The starting design is an antibody Fv that sits on a helix and its neighbouring loops in dephospho-CoA kinase from Cyanobacteriota. All structures are models, and computation, not experiment, decides whether a change helps, harms or maintains binding.

Starting design: VH: QVQLVQSGAEVKKPGASVKVSCKASGYTFIAYWIGWFRQAPGQGLEWIGDIYPRNFLLNYNEIFKGKATMTADTSTNTAYMELSSLRSEDTAVYYCSRLNAVYGYQYWGQGTLVTVSS VL: DIQMTQRPDSLSASVGDRVTMSCKSSQSVYSDFAKVELLTWYQQKPGQPPKLLIYWVSYRYSGVPDRFSGSGSGTDFTFTISSLQPEDIATYYCQNLLSYPRTFGQGTKVEIK

Target: MDTKPPRQRLIGLTGGIATGKSTVTDYLQQKYSVPILDADLYARQAVEPGSEILVAIARRYGPEILDQQGQLKRQALGEIVFNNAEEKQWLESQIHPFVGRCFRSALAQLKQEQTVLLSIPLLFEAQLTDWVTEIWVVTCGPQQQVERLIKRNGLTEAEALARITSQMPLAEKVALADVVLDNSGQIADLEPQIIKAWHHR

Predicted complex (target, then binder):
């Protein structure tokens, strides 16, 4: 029986809001030069002035959602969707397919790379787990998420809790993970976990 | 202030090439498509193609494939359109323009006259 | 490809006249995704680049005077200048923004009698 070459390693990195996914991606990029594909960057690109998604947004909310240069007033859109689950779901349904196309295009250009990391906060919620060969979940304590959101984003406690509860519970993500990276302690506690996960196939 | 400043007029002989530049300022260059257009003397507007500087996506009008080559330099915020194998029929004003998906071709360069004569 | 046909090729009118021109597309310019008709109108004065006037058939772009308007649906579109001014001497183009290739009408040239 001939042995086949190993398939490309595709790491799906997720976790809860404010658990520290960027710490993990920064470390891997700096230490191992691993290509990072970022769903949040693609989502931001989805609503740029060159996108047909911006046409749909302007149709739904009126051209006033655009500034004088024709760019999306991101804060105004954020306020519309922050307190309205139906509008948030509509917006996500417009952006999701674009993000998927960006990932497919980028992965096609990276076929020769041994390992690629896909940073996807909503990996489970968007049902994208079949896109990756292993799932890494970054965790911290639930109160730590609240505290970090308040400090980082200037939110009230109620606003922070609303954002956390809008996602799949972190414990459920942990149960489905191949690798759990615990970021409840200091950054020095996280780095050995990343190294172990990187070298363990 | 959004500006698109094109390179100056060119006089070329048949068979030569010309490369027109379009320097963008006042906005995020990589977030907008740049379209290129031709307008022969006394004629209407012809779309040559669009380029997306973020990842160099290209859409060419079929009649310009092999004739026109669009490129972009994100370090200088400059788009380029090169015409090869020039003929007298290529004598025209060439425009660049920034596309907004909602409005259309919103901002235009001043135009570059390319004259092809022997 | 979506072809755009404008009529008339040229017209001559007096200051203050209502001026109307048509644009017909060979097929719909309606985006099922965005739920709008992607039909755009430009003005081009002699020696100048085009200037965007109307988007989505009937929406005036910022700074465009009220005398300019667009209407229509399906494949039949109309551009109107309600009271022609001397500075409106130009060629007017409709344009398909739905799809590639981007296509323009041949233009309607407006002159003063």

Numbering is sequential along each chain; antibody residues are marked VH or VL, and unmarked residues are the target's. VH mainly covers the loops at Glu48–Gly50 and Leu66–Gly70, while VL lies along the helix at Glu52–Arg59 and reaches Pro63. Each mutant is built from and compared with the reference, the best design so far.

What does VH p.Asn100Phe do in CDR-H3? The asparagine hydrogen-bonds to the backbone of Gly70. Computed binding goes down sharply, and the mutant cannot be placed reliably. Phenylalanine is probably too bulky for this spot between the target's loops.

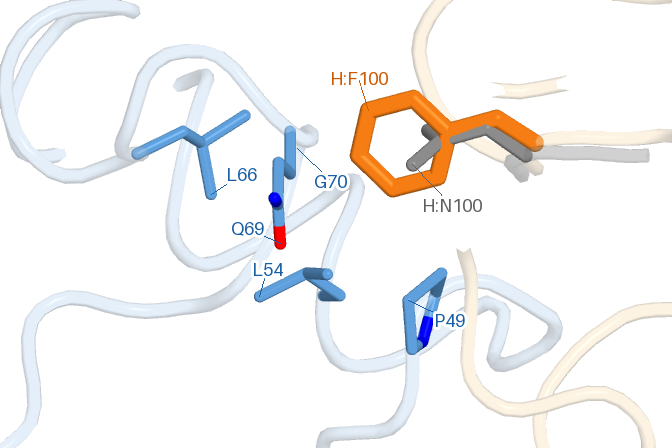
VH p.Asn100Phe near Pro49 and Gly70, with the old side chain gray, the new one orange and target residues blue. Only one of the repeated predictions is pictured each time, with dashes for its possible hydrogen bonds; a bond that most other predictions lack is treated as absent in the text.

How does VH p.Gln106Tyr fare, given that the glutamine only grazes Gln68, Gln69 and Gly70? This mutant is inferior by the score. Tyrosine makes no lasting contact, suggesting that a flexible polar side chain suits this loop better than a rigid ring.

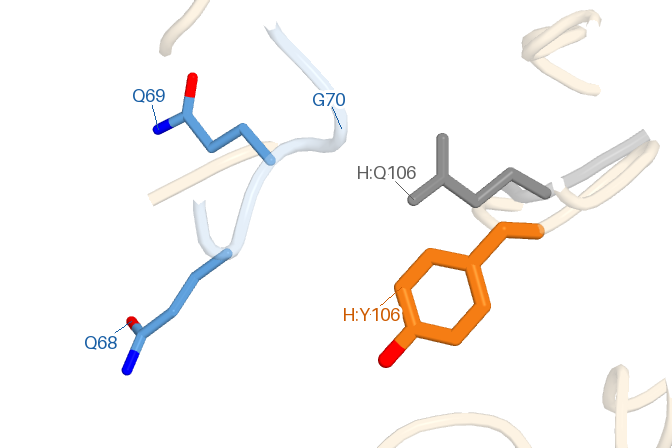
VH p.Gln106Tyr beside Gln68, Gln69 and Gly70.

Can lysine stand in for arginine in VH p.Arg54Lys? The arginine rests against Gln45 and forms a salt bridge with Glu48. Predicted affinity is far lower, with no dependable pose. Since the charge is preserved, the reach and hydrogen-bonding geometry of the guanidinium group likely matter.

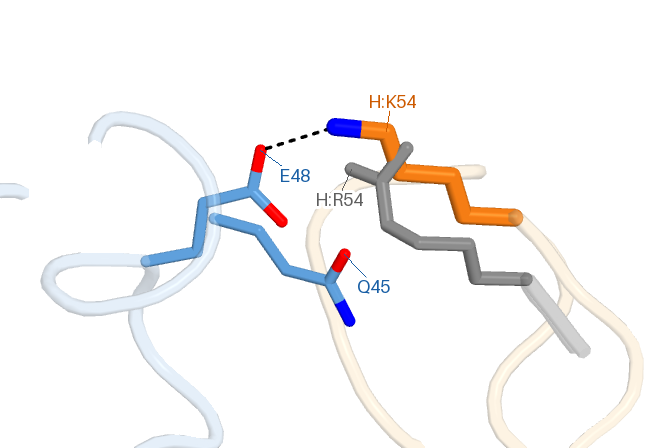
VH p.Arg54Lys with Gln45 and Glu48.

What follows from VH p.Tyr32Arg, where the tyrosine lies against Pro49? The mutation is predicted to weaken binding greatly, and the complex becomes uncertain. Aromatic rings pack well on proline, and a flexible charged chain may be a poor substitute.

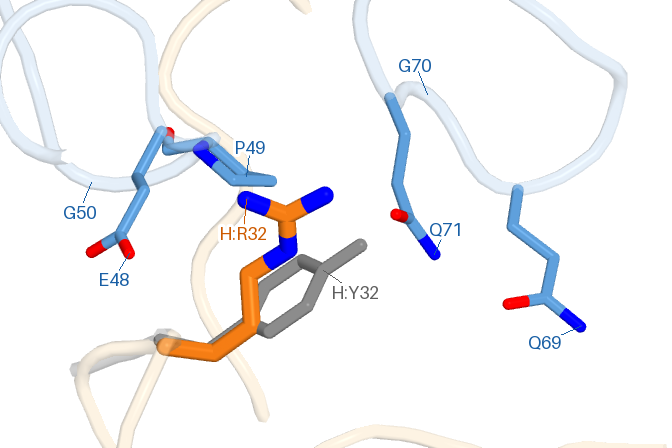
VH p.Tyr32Arg overlaid on the reference pose, near Pro49 and Gln69–Gln71.

And VL p.Ala34Trp, at an alanine that touches Val55? It is expected to reduce affinity severely. No trustworthy pose emerges, plausibly because CDR-L1 runs too close to the helix to admit an indole ring.

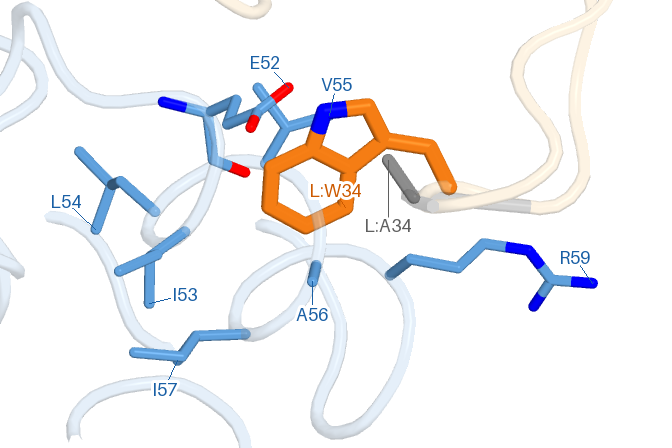
VL p.Ala34Trp overlaid on the reference pose, near Val55 and Ala56.

What happens with VH p.Ala31Glu, where the alanine contacts Glu48? Computed binding goes up, and this mutant becomes the reference. The glutamate still packs on Glu48 and adds a hydrogen bond to Gln71, while VL Ala34 gains contact with Ala56. The new bond may outweigh the repulsion between the neighbouring acids.

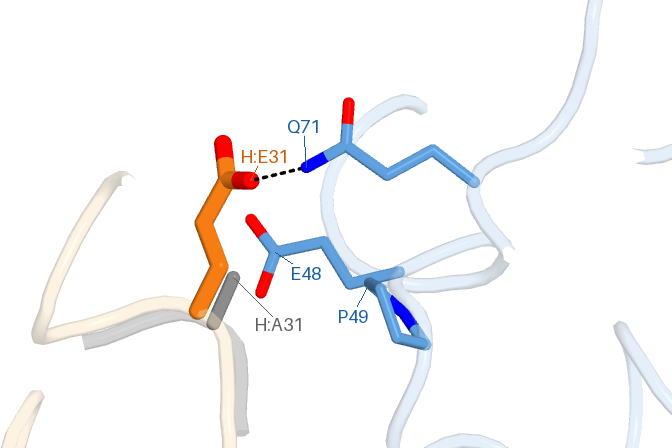
VH p.Ala31Glu with Glu48, Pro49 and Gln71.

How does the helix respond to VL p.Phe33Asn? The phenylalanine lies across Glu52 and Ile53. Predicted affinity is lower. Asparagine merely brushes Ala56 and Gln94, and new VH contacts with Gly50 and Ala58 do not compensate. This patch appears to need a broad nonpolar cover.

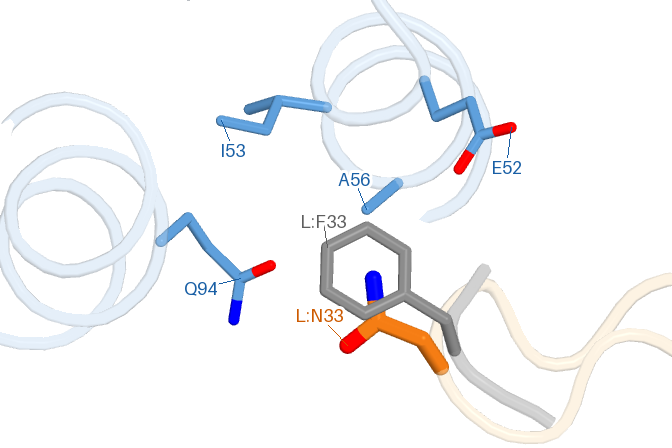
VL p.Phe33Asn with Glu52, Ile53, Ala56 and Gln94.

What comes of VH p.Ala101Leu? The alanine touches Gly50 and makes a backbone-to-backbone hydrogen bond with Pro49. The mutant is superior by the score and is carried forward. Leucine keeps both interactions and reaches Ser51; VH Trp33 and VH Tyr52 add contacts with Gly50, and VH Asn100 meets Pro49. Leucine probably fills spare room without displacing the backbone.

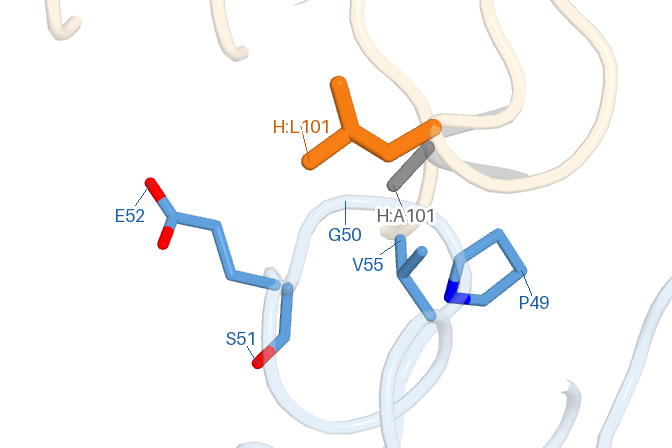
VH p.Ala101Leu beside the target segment Pro49–Glu52 and Val55.

What about VH p.Asn100Thr, now that the asparagine touches Pro49 as well as bonding to the Gly70 backbone? It is predicted to strengthen binding and joins the reference. Threonine gives up the hydrogen bond and packs on both residues.

The surroundings shift too: VH Leu101 reaches Val55, VH Val2 meets Gln69 and VH Gln106 bonds to the Gln68 backbone, while VH Trp33 and VH Tyr52 leave Gly50. A compact, branched side chain seems to seat CDR-H3 better.

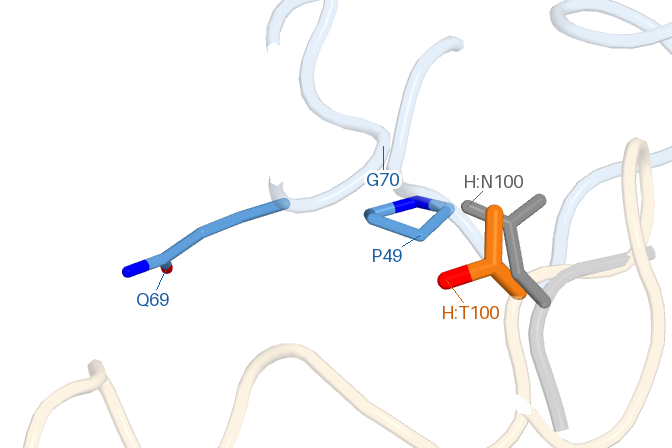
VH p.Asn100Thr with Pro49, Gln69 and Gly70.

Where does VH p.Glu31Leu lead? The glutamate presses against the like-charged Glu48 and hydrogen-bonds to Gln71. Computed binding goes down. Leucine still packs on Glu48, but the Gln71 bond disappears, as does the contact between VH Val2 and Gln69. With both alanine and leucine trailing glutamate, the polar bond looks more valuable than relief from repulsion.

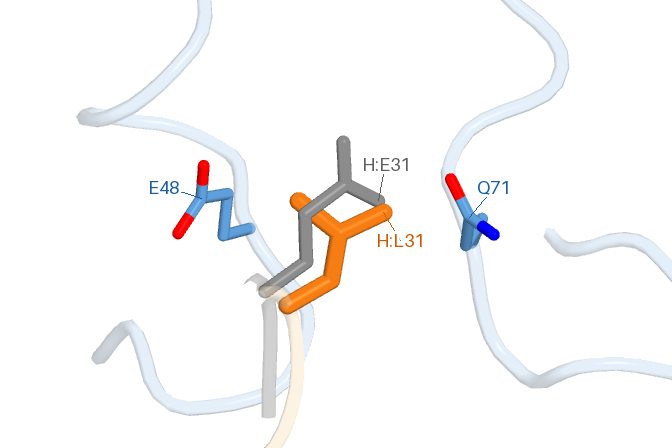
VH p.Glu31Leu with Glu48 and Gln71.

What is the effect of VH p.Tyr27Phe, at a tyrosine that just skims Gln69? Predicted affinity is essentially unchanged, so the reference stays. Phenylalanine makes the same faint contact, implying that the hydroxyl contributes little.

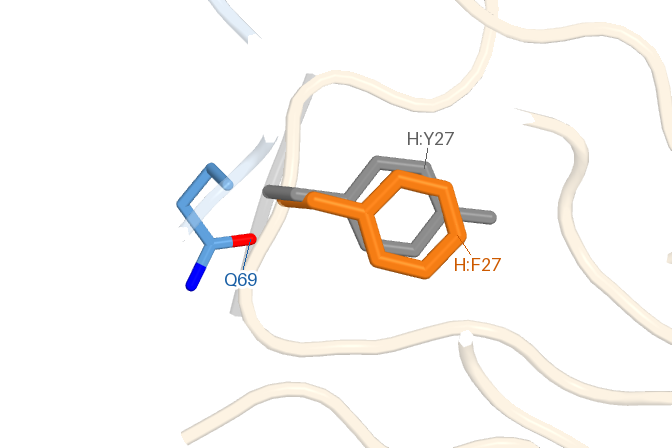
VH p.Tyr27Phe beside Gln69.

How does a ring behave in VH p.Leu101Phe? The leucine now packs on Gly50, Glu52 and Val55 and keeps its backbone bond to Pro49. By the score, the mutant is far inferior. Phenylalanine touches Gly50, Ser51 and Glu52 but loses Val55 and the backbone bond, although VH Glu31 and VH Trp33 pick up Gly50. The rigid ring may push the loop out of position.

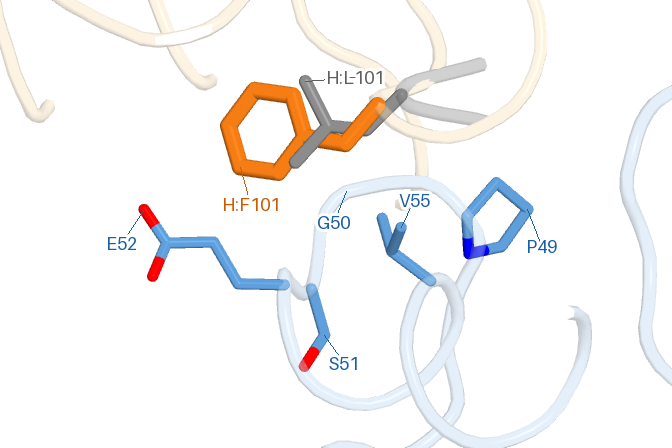
VH p.Leu101Phe with Pro49, Gly50, Ser51, Glu52 and Val55.

And if that leucine, lying against Gly50, Glu52 and Val55, becomes charged through VH p.Leu101Arg? A large drop in affinity is expected. Arginine retains the Pro49 bond and forms a salt bridge with Glu52, and VH Trp33 regains Gly50. However, the Val55 contact goes, along with packing by VH Val2 on Gln69 and VH Tyr32 on Gln71. As with phenylalanine, the likely problem is a poorer fit than leucine's, which an ion pair cannot offset.

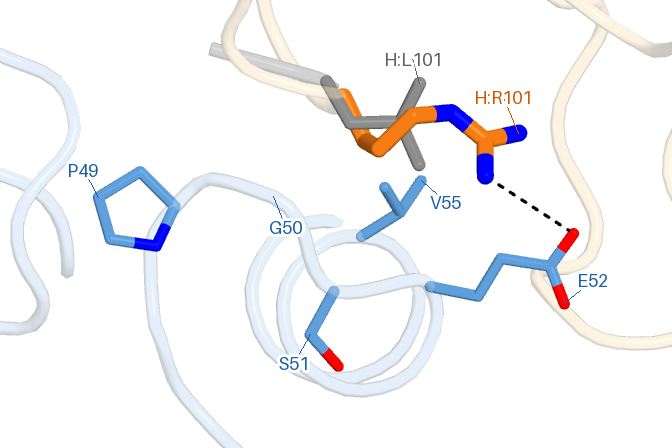
VH p.Leu101Arg with Pro49, Gly50, Ser51, Glu52 and Val55.

What does VH p.Thr100Val change, where threonine nestles against Pro49 and Gly70? Computed binding holds about level, and threonine is retained. Valine packs the same way; VH Arg98 gains a hydrogen bond to Gln69, while VH Val2 loses touch with it. Valine and threonine are nearly identical in shape, so fit apparently counts for more than the hydroxyl.

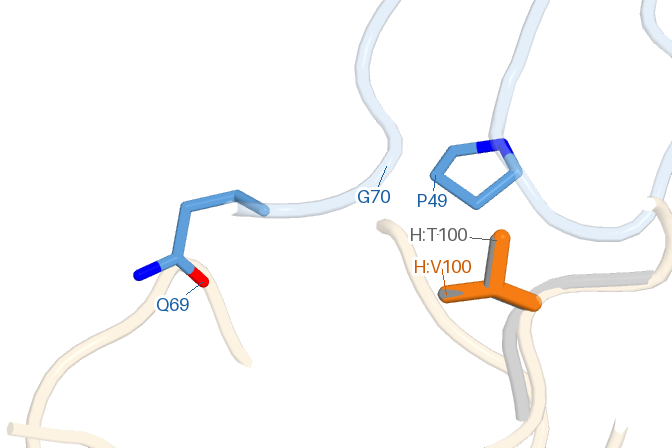
VH p.Thr100Val with Pro49, Gln69 and Gly70.

How does the framework mutation VL p.Tyr55Phe perform, given that the tyrosine leans on Pro63? The two designs are comparable by the score, and the reference stands. Phenylalanine preserves the contact, which presumably depends on the ring alone.

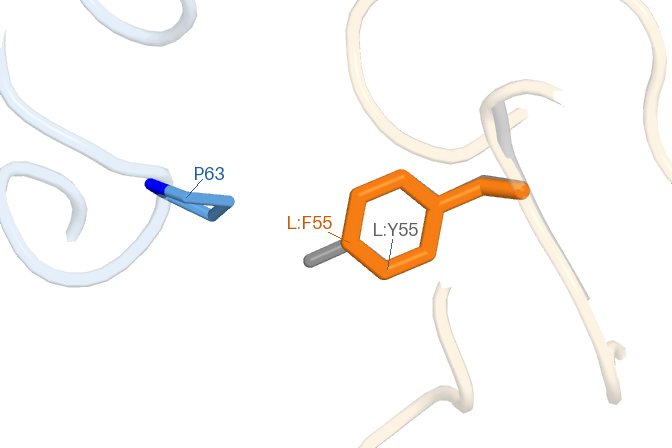
VL p.Tyr55Phe beside Pro63.

What results from VH p.Tyr27Arg, at the tyrosine that lightly touches Gln69? It is predicted to leave binding much as it was and is not adopted. Arginine finds no consistent partner, though VH Arg98 bonds to Gln69, VH Tyr107 bonds to the Gln68 backbone and VH Val102 meets Leu54. This position seems too peripheral to matter much.

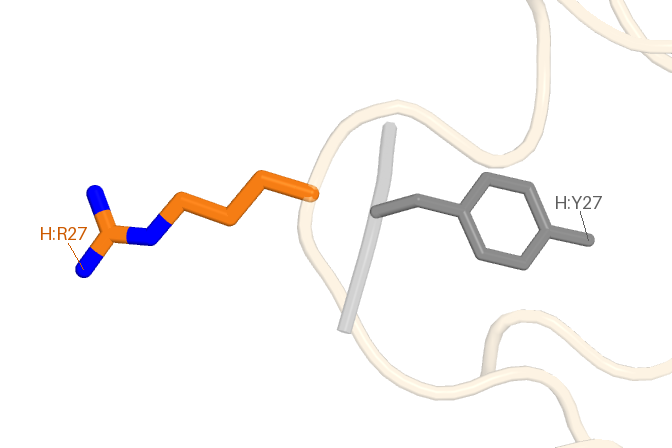
VH p.Tyr27Arg, with the reference overlaid on the mutant's pose and no target residue near enough to show.

The best design overall is VH p.Ala31Glu + p.Asn100Thr + p.Ala101Leu. Its predicted affinity is far higher than that of the starting design, and its interface is modelled with confidence.

Final design: VH: QVQLVQSGAEVKKPGASVKVSCKASGYTFIEYWIGWFRQAPGQGLEWIGDIYPRNFLLNYNEIFKGKATMTADTSTNTAYMELSSLRSEDTAVYYCSRLTLVYGYQYWGQGTLVTVSS VL: DIQMTQRPDSLSASVGDRVTMSCKSSQSVYSDFAKVELLTWYQQKPGQPPKLLIYWVSYRYSGVPDRFSGSGSGTDFTFTISSLQPEDIATYYCQNLLSYPRTFGQGTKVEIK

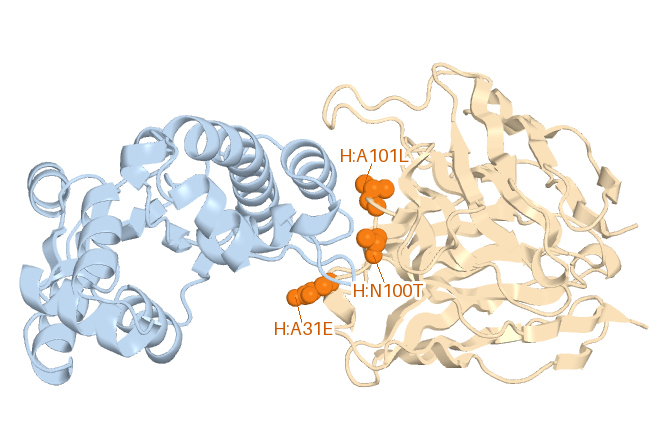
The whole final complex, with the target pale blue, the antibody pale orange and the changed side chains as orange spheres.

Against this target, the predictions favor a closely fitted CDR-H3. VH position 100 suits a small branched residue, threonine or valine, against Pro49 and Gly70. VH position 101 suits leucine, which reaches Val55 while keeping the backbone bond to Pro49. Around this core, they favor VH Arg54 paired with Glu48, VH Glu31 bonded to Gln71, VH Tyr32 on Pro49 and VH Gln106 beside Gln68.

Along the helix, the models prefer the nonpolar ring of VL Phe33 and the small side chain of VL Ala34. VL Trp56 also covers this face, though it was never varied. Either tyrosine or phenylalanine serves at VL position 55, and VH position 27 tolerates both substitutions tried.

The predictions argue against large rings at VH positions 100, 101 and 106 or VL position 34, and against shrinking VL Phe33 to a polar residue. They also discourage choosing by charge alone: lysine does not replace VH Arg54, and arginine at VH position 101 lowers computed binding despite its salt bridge.